The starting design was a 77-residue helical minibinder directed against a HicB-like antitoxin domain-containing protein from the Microgenomates group. No binding was measured: all structures and outcomes described here were computed.

Target sequence: MYFLITFNFAPTKLYLAILWYNLFMRKNLKIMEYNAVFTSEDGGGFSVSVPELSGCFSQGDTFEEAQKNIKEAIELYLEPEFNKAPVYSVDPRNQFMAPIKVTFAI

Starting binder sequence: MDLEEKWKSMSEEERLKRAKKIVDTVVSEIPDEKKRRRAYRFGYKLAEAFASGQISLKLFLRMFFLGFYNSVKKSQQ

In silico complex, binder last:
């Protein structure tokens, strides 16, 4: 009978893991990547925007803080309550930013 | 009429004016001039996004206070 007691400990943890996995999978979670544009501010710190997500902004005193803050802002922006379902258009790792000089008539 | 619907019935200019007042009230409490100026720019960008309909009132408030709290908590260590 000792075998059955030991077996009960292992199935309990596995059962909880299976329950959490099933609940997790039912939410249709998606992993998304977004490019963020960081602007170094005069006097220190950074402001951040996400071009693909209109109105998604944050800031921080350091680059690392601004990274953390914009991640949280993106996650908040994409909550189902706000109906801002992300649209796949381009893998952000295939994008870059470059300054383009132009001349126009005034 | 709830608060969200009341704000939607206003003109874009009136929404912007009122949202900027919320930003002004909160950001004016920041003692460091350089942090205060950055917070104004951040808050005003959010206010403009709200006023133009890019984000809801609730999202504006949550993102504004998210960025504000993290900045204030760090400076008080």

The binder lay against the target through its third and fourth helices and the loop between them. Helix 3 presented Lys35, Arg38 and Arg41 to the acidic target residues Glu41 and Asp61, and Phe42, Lys45 and Leu46 to the strand containing target Phe57. Helix 4 set Leu59, Met63 and Leu66 against the target helix bearing Ala73, Leu76 and Tyr77, while its Lys58 and Arg62 paired with target Glu81 and Glu79, respectively. Each step was compared with the parent sequence, meaning the best design up to that point.

## Step 1

In the model, K35N+R38N appeared to leave the binder worse at binding the target. In helix 3, Lys35 and Arg38 had both formed salt bridges with target Asp61, and Arg38 had also hydrogen-bonded to target Gln59 and the Gly44 backbone. The mutant could not be placed reliably, plausibly because short, neutral asparagines supply neither the reach nor the charge. The parent was retained.

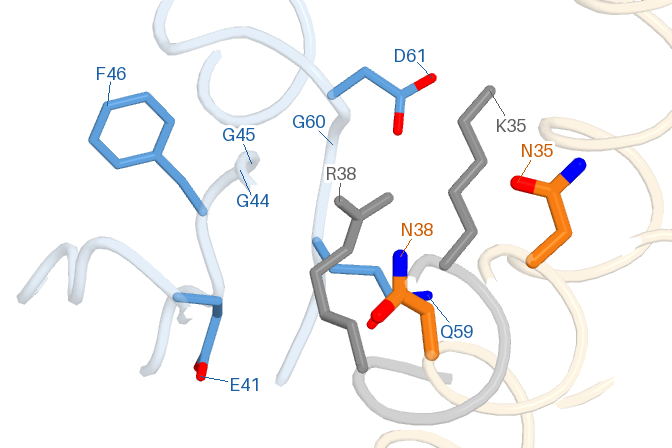
R38N and K35N near target Glu41, Gln59 and Asp61, with old side chains in gray, new ones in orange and target residues in blue. Only one of the repeated predictions is pictured each time, with dashes for its possible hydrogen bonds; only those that persist from model to model count as bonds in the text.

## Step 2

With K34N+M63L, the binder was predicted to bind more tightly. Asn34 rested on target Gly43 as the lysine had. In helix 4, Met63 had touched target Cys56, Leu76 and Tyr77, whereas Leu63 settled against Ala73 and Leu76, and the binder's Gly67 backbone gained a hydrogen bond to target Gln59. The more compact leucine may have seated the helix better, although its effect was not isolated. Both mutations were carried forward.

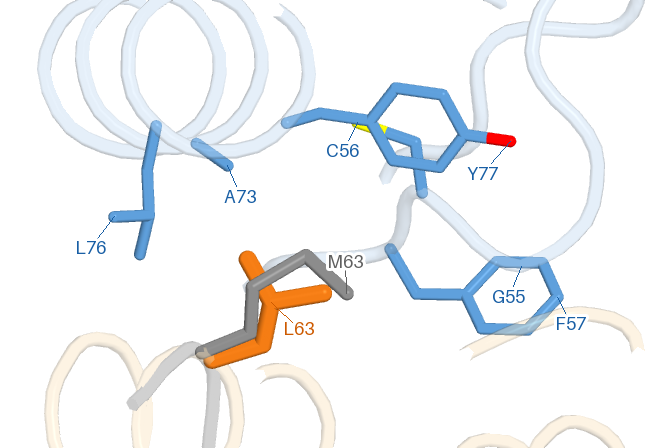
M63L beside target Cys56, Ala73, Leu76 and Tyr77.

## Step 3

The binder was modified by R38K+L63F, and its predicted affinity fell sharply. Lys38 kept the salt bridge to target Asp61 but lost the hydrogen bond to Gln59 and the packing on Glu41 and Gly45. Phe63 additionally reached target Cys56 and Tyr77, so broader contact did not ensure a better design. Lysine probably could not reproduce the bonding of arginine's flat guanidinium group, though the bulkier phenylalanine may also have contributed. Neither was kept.

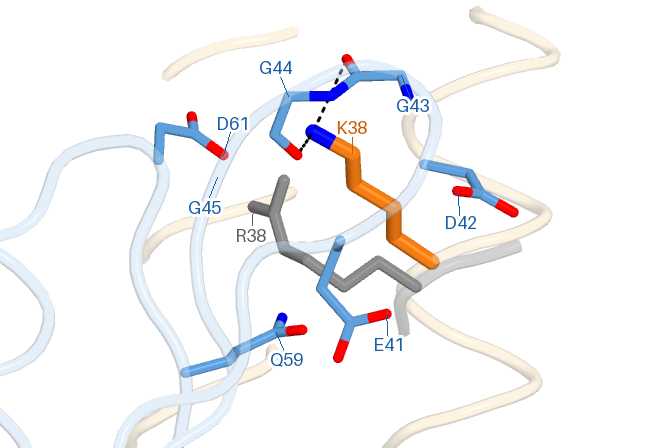
R38K among target Glu41, Gly43, Gly44, Gln59 and Asp61.

## Step 4

According to the model, K35E+K74R probably impaired recognition of the target. Glu35 replaced a salt bridge to target Asp61 with a like charge beside it. Arg74, in the loop after helix 4, formed its own salt bridge to that aspartate, but this apparently did not offset the repulsion. The parent was unchanged.

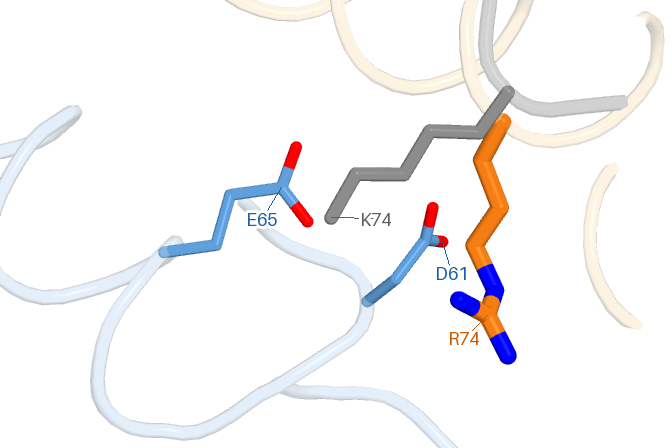
K74R near target Asp61 and Glu65.

## Step 5

E29K+F65L appeared to make the modelled binder better at binding the target. Neither position 29 in helix 2 nor position 65 in helix 4 made persistent contact with the target, before or after, so the contacts did not explain the gain. This variant became the parent sequence.

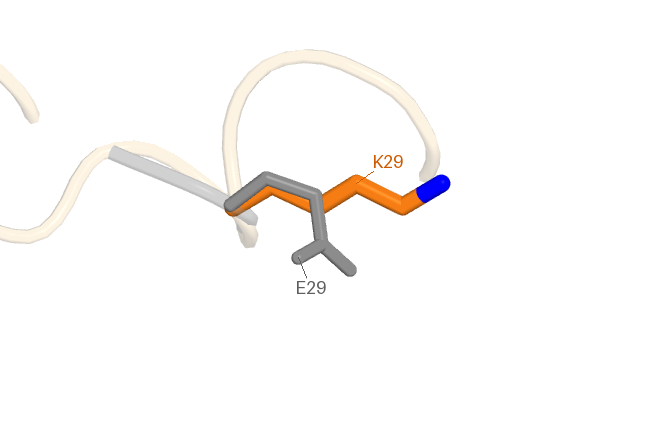
E29K, with no target residue close enough to be drawn.

## Step 6

For R37Y+K45I, predicted binding was much looser. In helix 3, Arg37 had only grazed target Asp42, and Tyr37 made no lasting contact. Ile45 lay against target Phe57, as Lys45 had. These small contact changes hardly accounted for the loss, though removing positive charge opposite an acidic surface may have mattered. The pair was discarded.

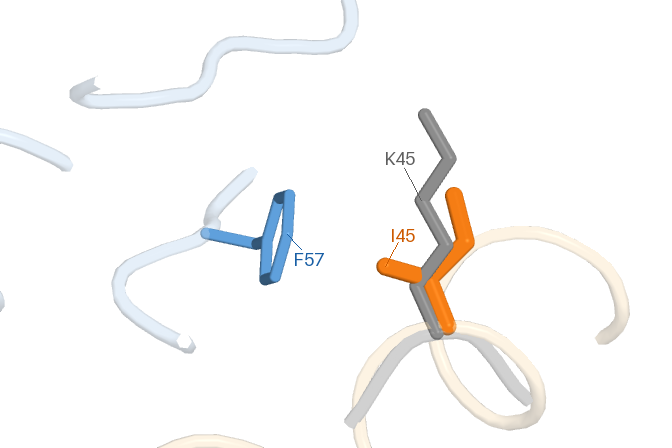
K45I against target Phe57.

## Step 7

When R38I+R41F was introduced, computed affinity dropped steeply. No dependable pose emerged. Hydrophobic side chains could replace neither the polar network of Arg38 nor the salt bridge from binder Arg41 to target Glu41, a likely reason for the decline. The parent was retained.

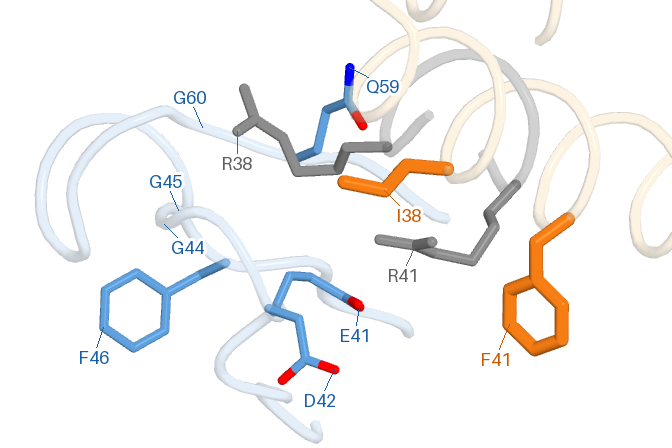
R38I and R41F near target Glu41, Asp42, Gly44 and Gln59.

## Step 8

The model indicated that R62D+K74E probably impaired recognition severely. Arg62 in helix 4 had packed on target Leu76, which the short Asp62 scarcely reached. Glu74 placed a negative charge near target Glu65. Lost packing and added acidity on an already acidic face could both have contributed, and neither mutation was adopted.

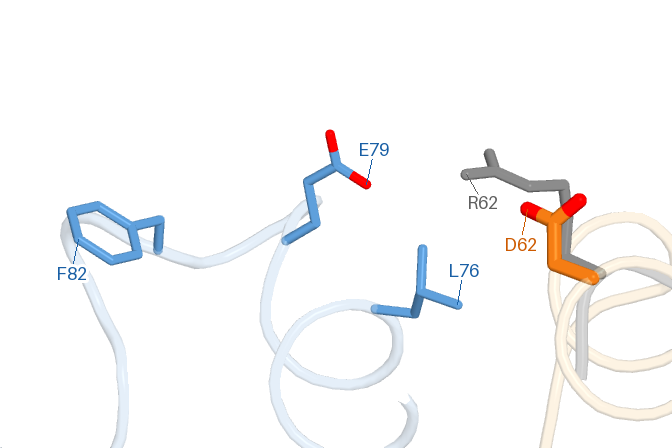
R62D near target Leu76, Glu79 and Phe82.

## Step 9

In the model, R62E+L66H seemed to leave the binder far worse at binding. Glu62 lay on target Phe82 instead of Leu76. His66 hydrogen-bonded to target Glu72 and touched Asn69 and Leu76, but gave up the leucine's contact with Ala73. Binder Leu59 also lost target Leu76, and binder Gln54 lost its bond to the target Gly55 backbone. The substitutions may have unsettled the hydrophobic seating of helix 4, and were not kept.

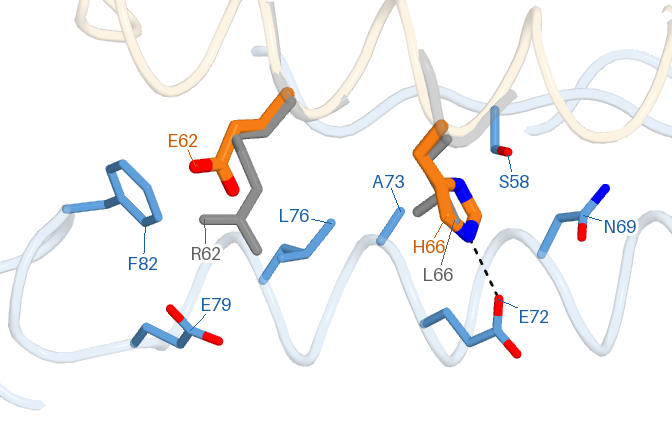
L66H and R62E along target Asn69, Glu72, Ala73, Leu76 and Phe82.

## Step 10

With F68H+K74E, the binder was expected to bind about as well as the parent, which was retained. His68 in helix 4, like the phenylalanine, only brushed target Gln59, and Glu74 had no persistent partner. Because K74E was tolerated here, R62D was the likelier cause of the loss in step 8.

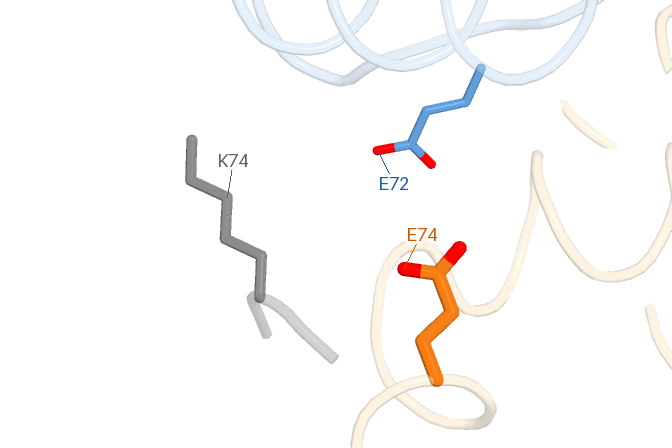
K74E near target Glu72, with the old binder laid onto the new pose.

## Step 11

The binder received N34Q+L46Y, and its modelled affinity fell markedly. Gln34 no longer rested on target Gly43. Tyr46 remained on target Phe57 and added a hydrogen bond to its backbone, and binder Arg41 gained one to target Gln59. However, binder Lys35 lost its salt bridge to target Asp61, and binder Arg38 lost its hold on target Glu41 and Gly44. The larger side chains may have shifted helix 3, and both were dropped.

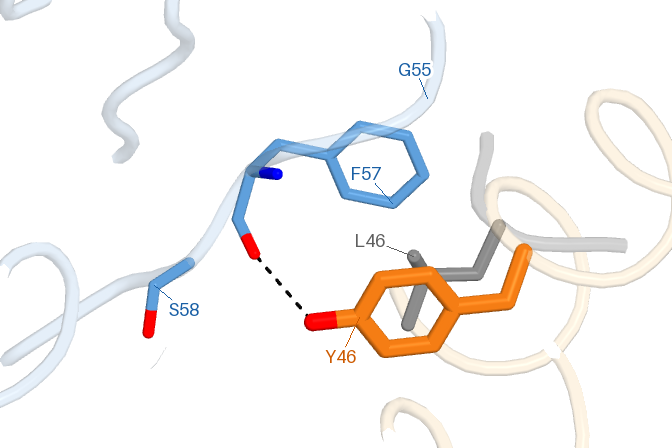
L46Y beside target Gly55, Phe57 and Ser58.

## Step 12

By the model's estimate, K35Y+R41K probably weakened recognition. Binder Lys41 preserved the salt bridge to target Glu41, whereas Tyr35 merely leaned on target Asp61. The missing charge pair at position 35 was the more evident explanation, although the mutations were not separated. The parent was unchanged.

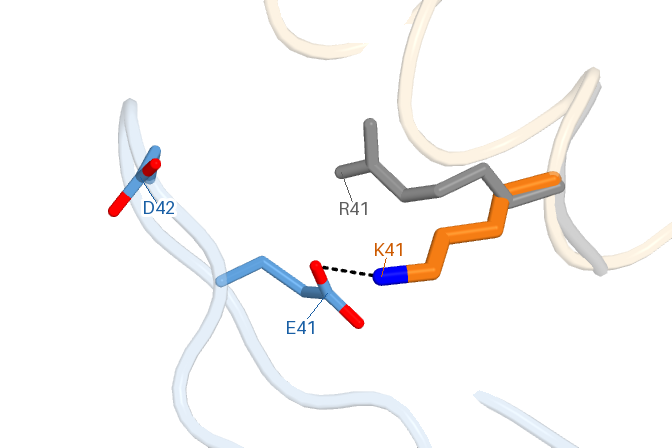
R41K facing target Glu41 and Asp42.

## Step 13

I55V+R62Y appeared, in the model, to make the binder worse at binding. In the connecting loop, the smaller Val55 kept contact with target Gly55 but no longer reached Tyr77. Tyr62 packed on target Leu76 and Phe82, while binder Leu63 lost Leu76. Thinner loop packing, or the loss of positive charge near target Glu79 and Glu81, could explain the result. Neither mutation was retained.

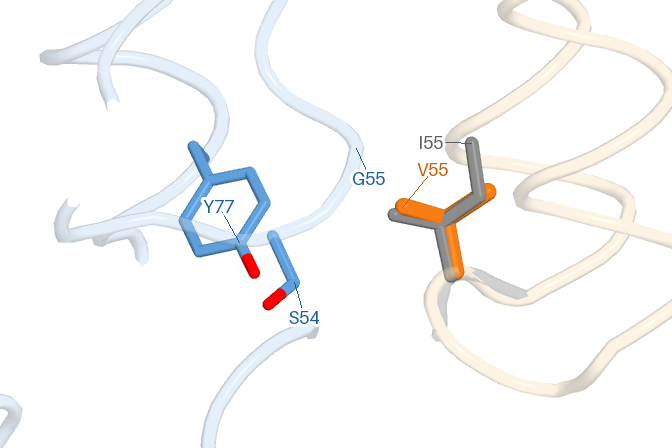
I55V near target Ser54, Gly55 and Tyr77.

## Step 14

For R38K+K74R, much looser binding was predicted. Lys38 again held target Asp61 and the Gly44 backbone but lost Gln59, Glu41 and Gly45, and binder Asn34 left target Gly43. Arg74 gained a salt bridge to target Glu65. Together with step 3, this suggested that position 38 needed arginine's shape as well as its charge. The parent was kept.

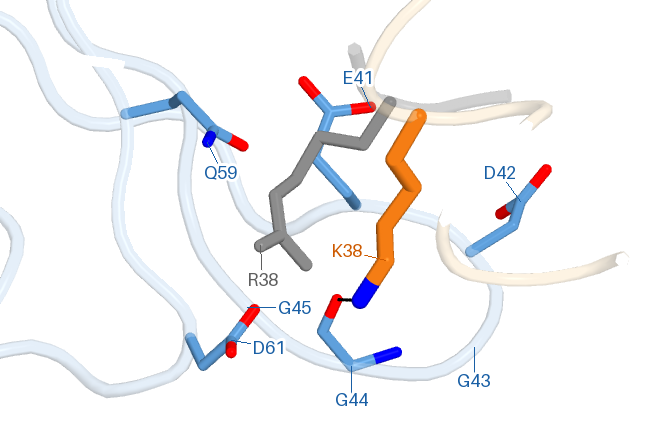
R38K near target Glu41, Gly44, Gly45, Gln59 and Asp61.

## Step 15

After R38A+L59A was introduced, predicted affinity declined greatly. The mutations removed both the Arg38 network in helix 3 and the packing of helix 4's Leu59 on target Leu76, Tyr77 and Phe82. No reliable pose remained, presumably because both helices had lost an anchor. The variant was discarded.

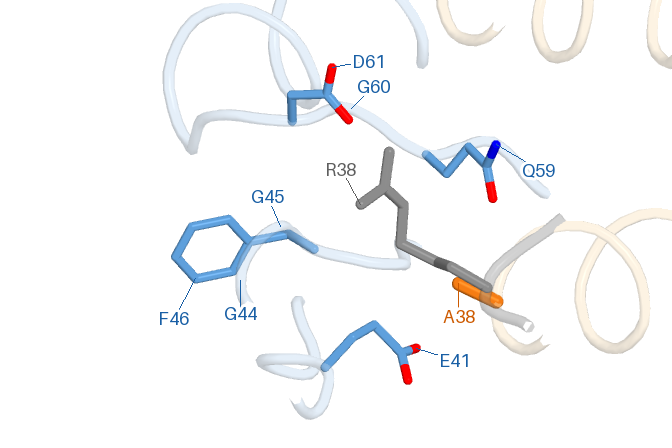
R38A near target Glu41, Gly44, Gln59 and Asp61.

## Step 16

According to the model, A39L+L57F probably enhanced recognition. Ala39 in helix 3 had scarcely reached target Gln59, whereas the longer Leu39 packed against it. Binder position 57, in helix 4, stayed clear of the target. Binder Arg62 gained a salt bridge to target Glu81 and packing on Phe82, although binder Leu59 and Leu66 lost target Leu76 and Ala73, respectively. Filling the space beside target Gln59 may have helped, but an indirect effect of binder Phe57 was also possible. Both mutations entered the parent sequence.

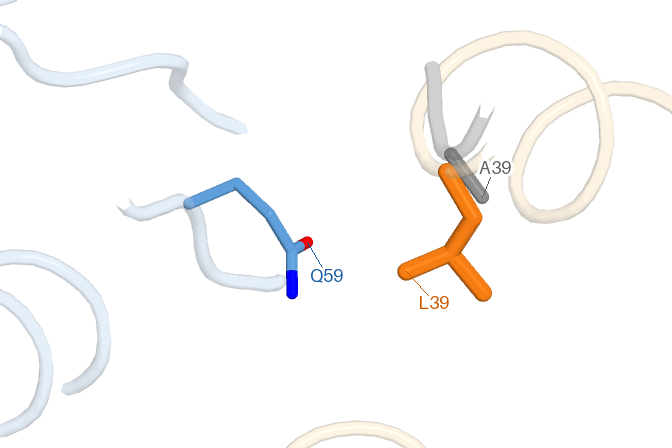
A39L next to target Gln59.

## Step 17

In the model, K58E+K73I appeared to leave the binder worse at binding. Glu58 in helix 4 still packed on target Phe82, but the lysine's salt bridge to Glu81 became a meeting of like charges, the probable cause. Binder position 73 had no lasting contact in either form, though binder Lys74 now approached target Lys68. The parent was retained.

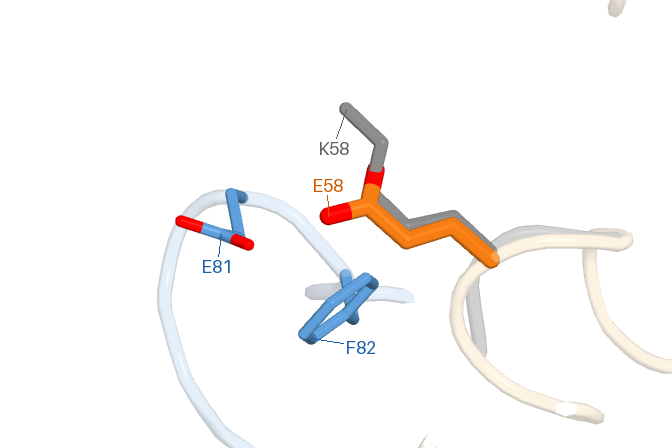
K58E beside target Glu81 and Phe82.

## Step 18

With T25E+K73I, predicted binding was about the same as the parent's. Neither position, in helices 2 and 4 respectively, engaged the target steadily, although binder Arg62 lost its packing on target Phe82. The tolerance of K73I here pointed to K58E as the source of the loss in step 17. The pair was not adopted.

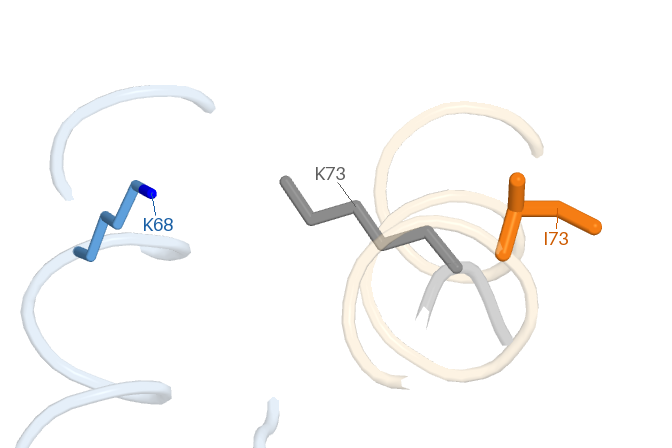
K73I near target Lys68.

## Final design and target preferences

The best design came from step 16 and carried E29K+K34N+A39L+L57F+M63L+F65L. It was predicted to bind far better than the starting design, with a confidently modelled interface.

Final binder sequence: MDLEEKWKSMSEEERLKRAKKIVDTVVSKIPDENKRRRLYRFGYKLAEAFASGQISFKLFLRLFLLGFYNSVKKSQQ

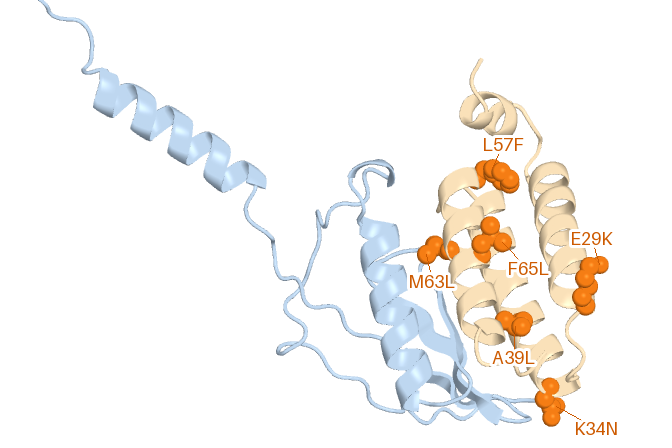
The final complex, with the target in pale blue, the binder in pale orange and side chains differing from the start as orange spheres.

The predictions favored positive charges facing the target's acidic patches: binder Lys35 and Arg38 toward Asp61, Arg41 toward Glu41, and Lys58 and Arg62 toward Glu81, with Arg62 also reaching Glu79. Arg38 appeared especially important, as every variant replacing it fared worse, even with lysine, although each carried a second mutation.

Between these charges, the predictions favored well-fitted hydrophobic side chains. Binder Leu39, Phe42 and Leu46 covered the target strand from Phe57 to Gln59, while Ile55, Leu59, Leu63 and Leu66 lay on the surface formed by target Gly55, Ala73, Leu76, Tyr77 and Phe82. Binder Gln54, Gly67, Asn70 and Ser71 added hydrogen bonds.

The modelled outcomes argued against acidic residues at binder positions 35, 58 and 62, smaller side chains at 55 and 59, and aromatic replacements for the leucines at 46, 63 and 66. A new salt bridge or hydrogen bond did not appear to compensate for disturbing these anchors.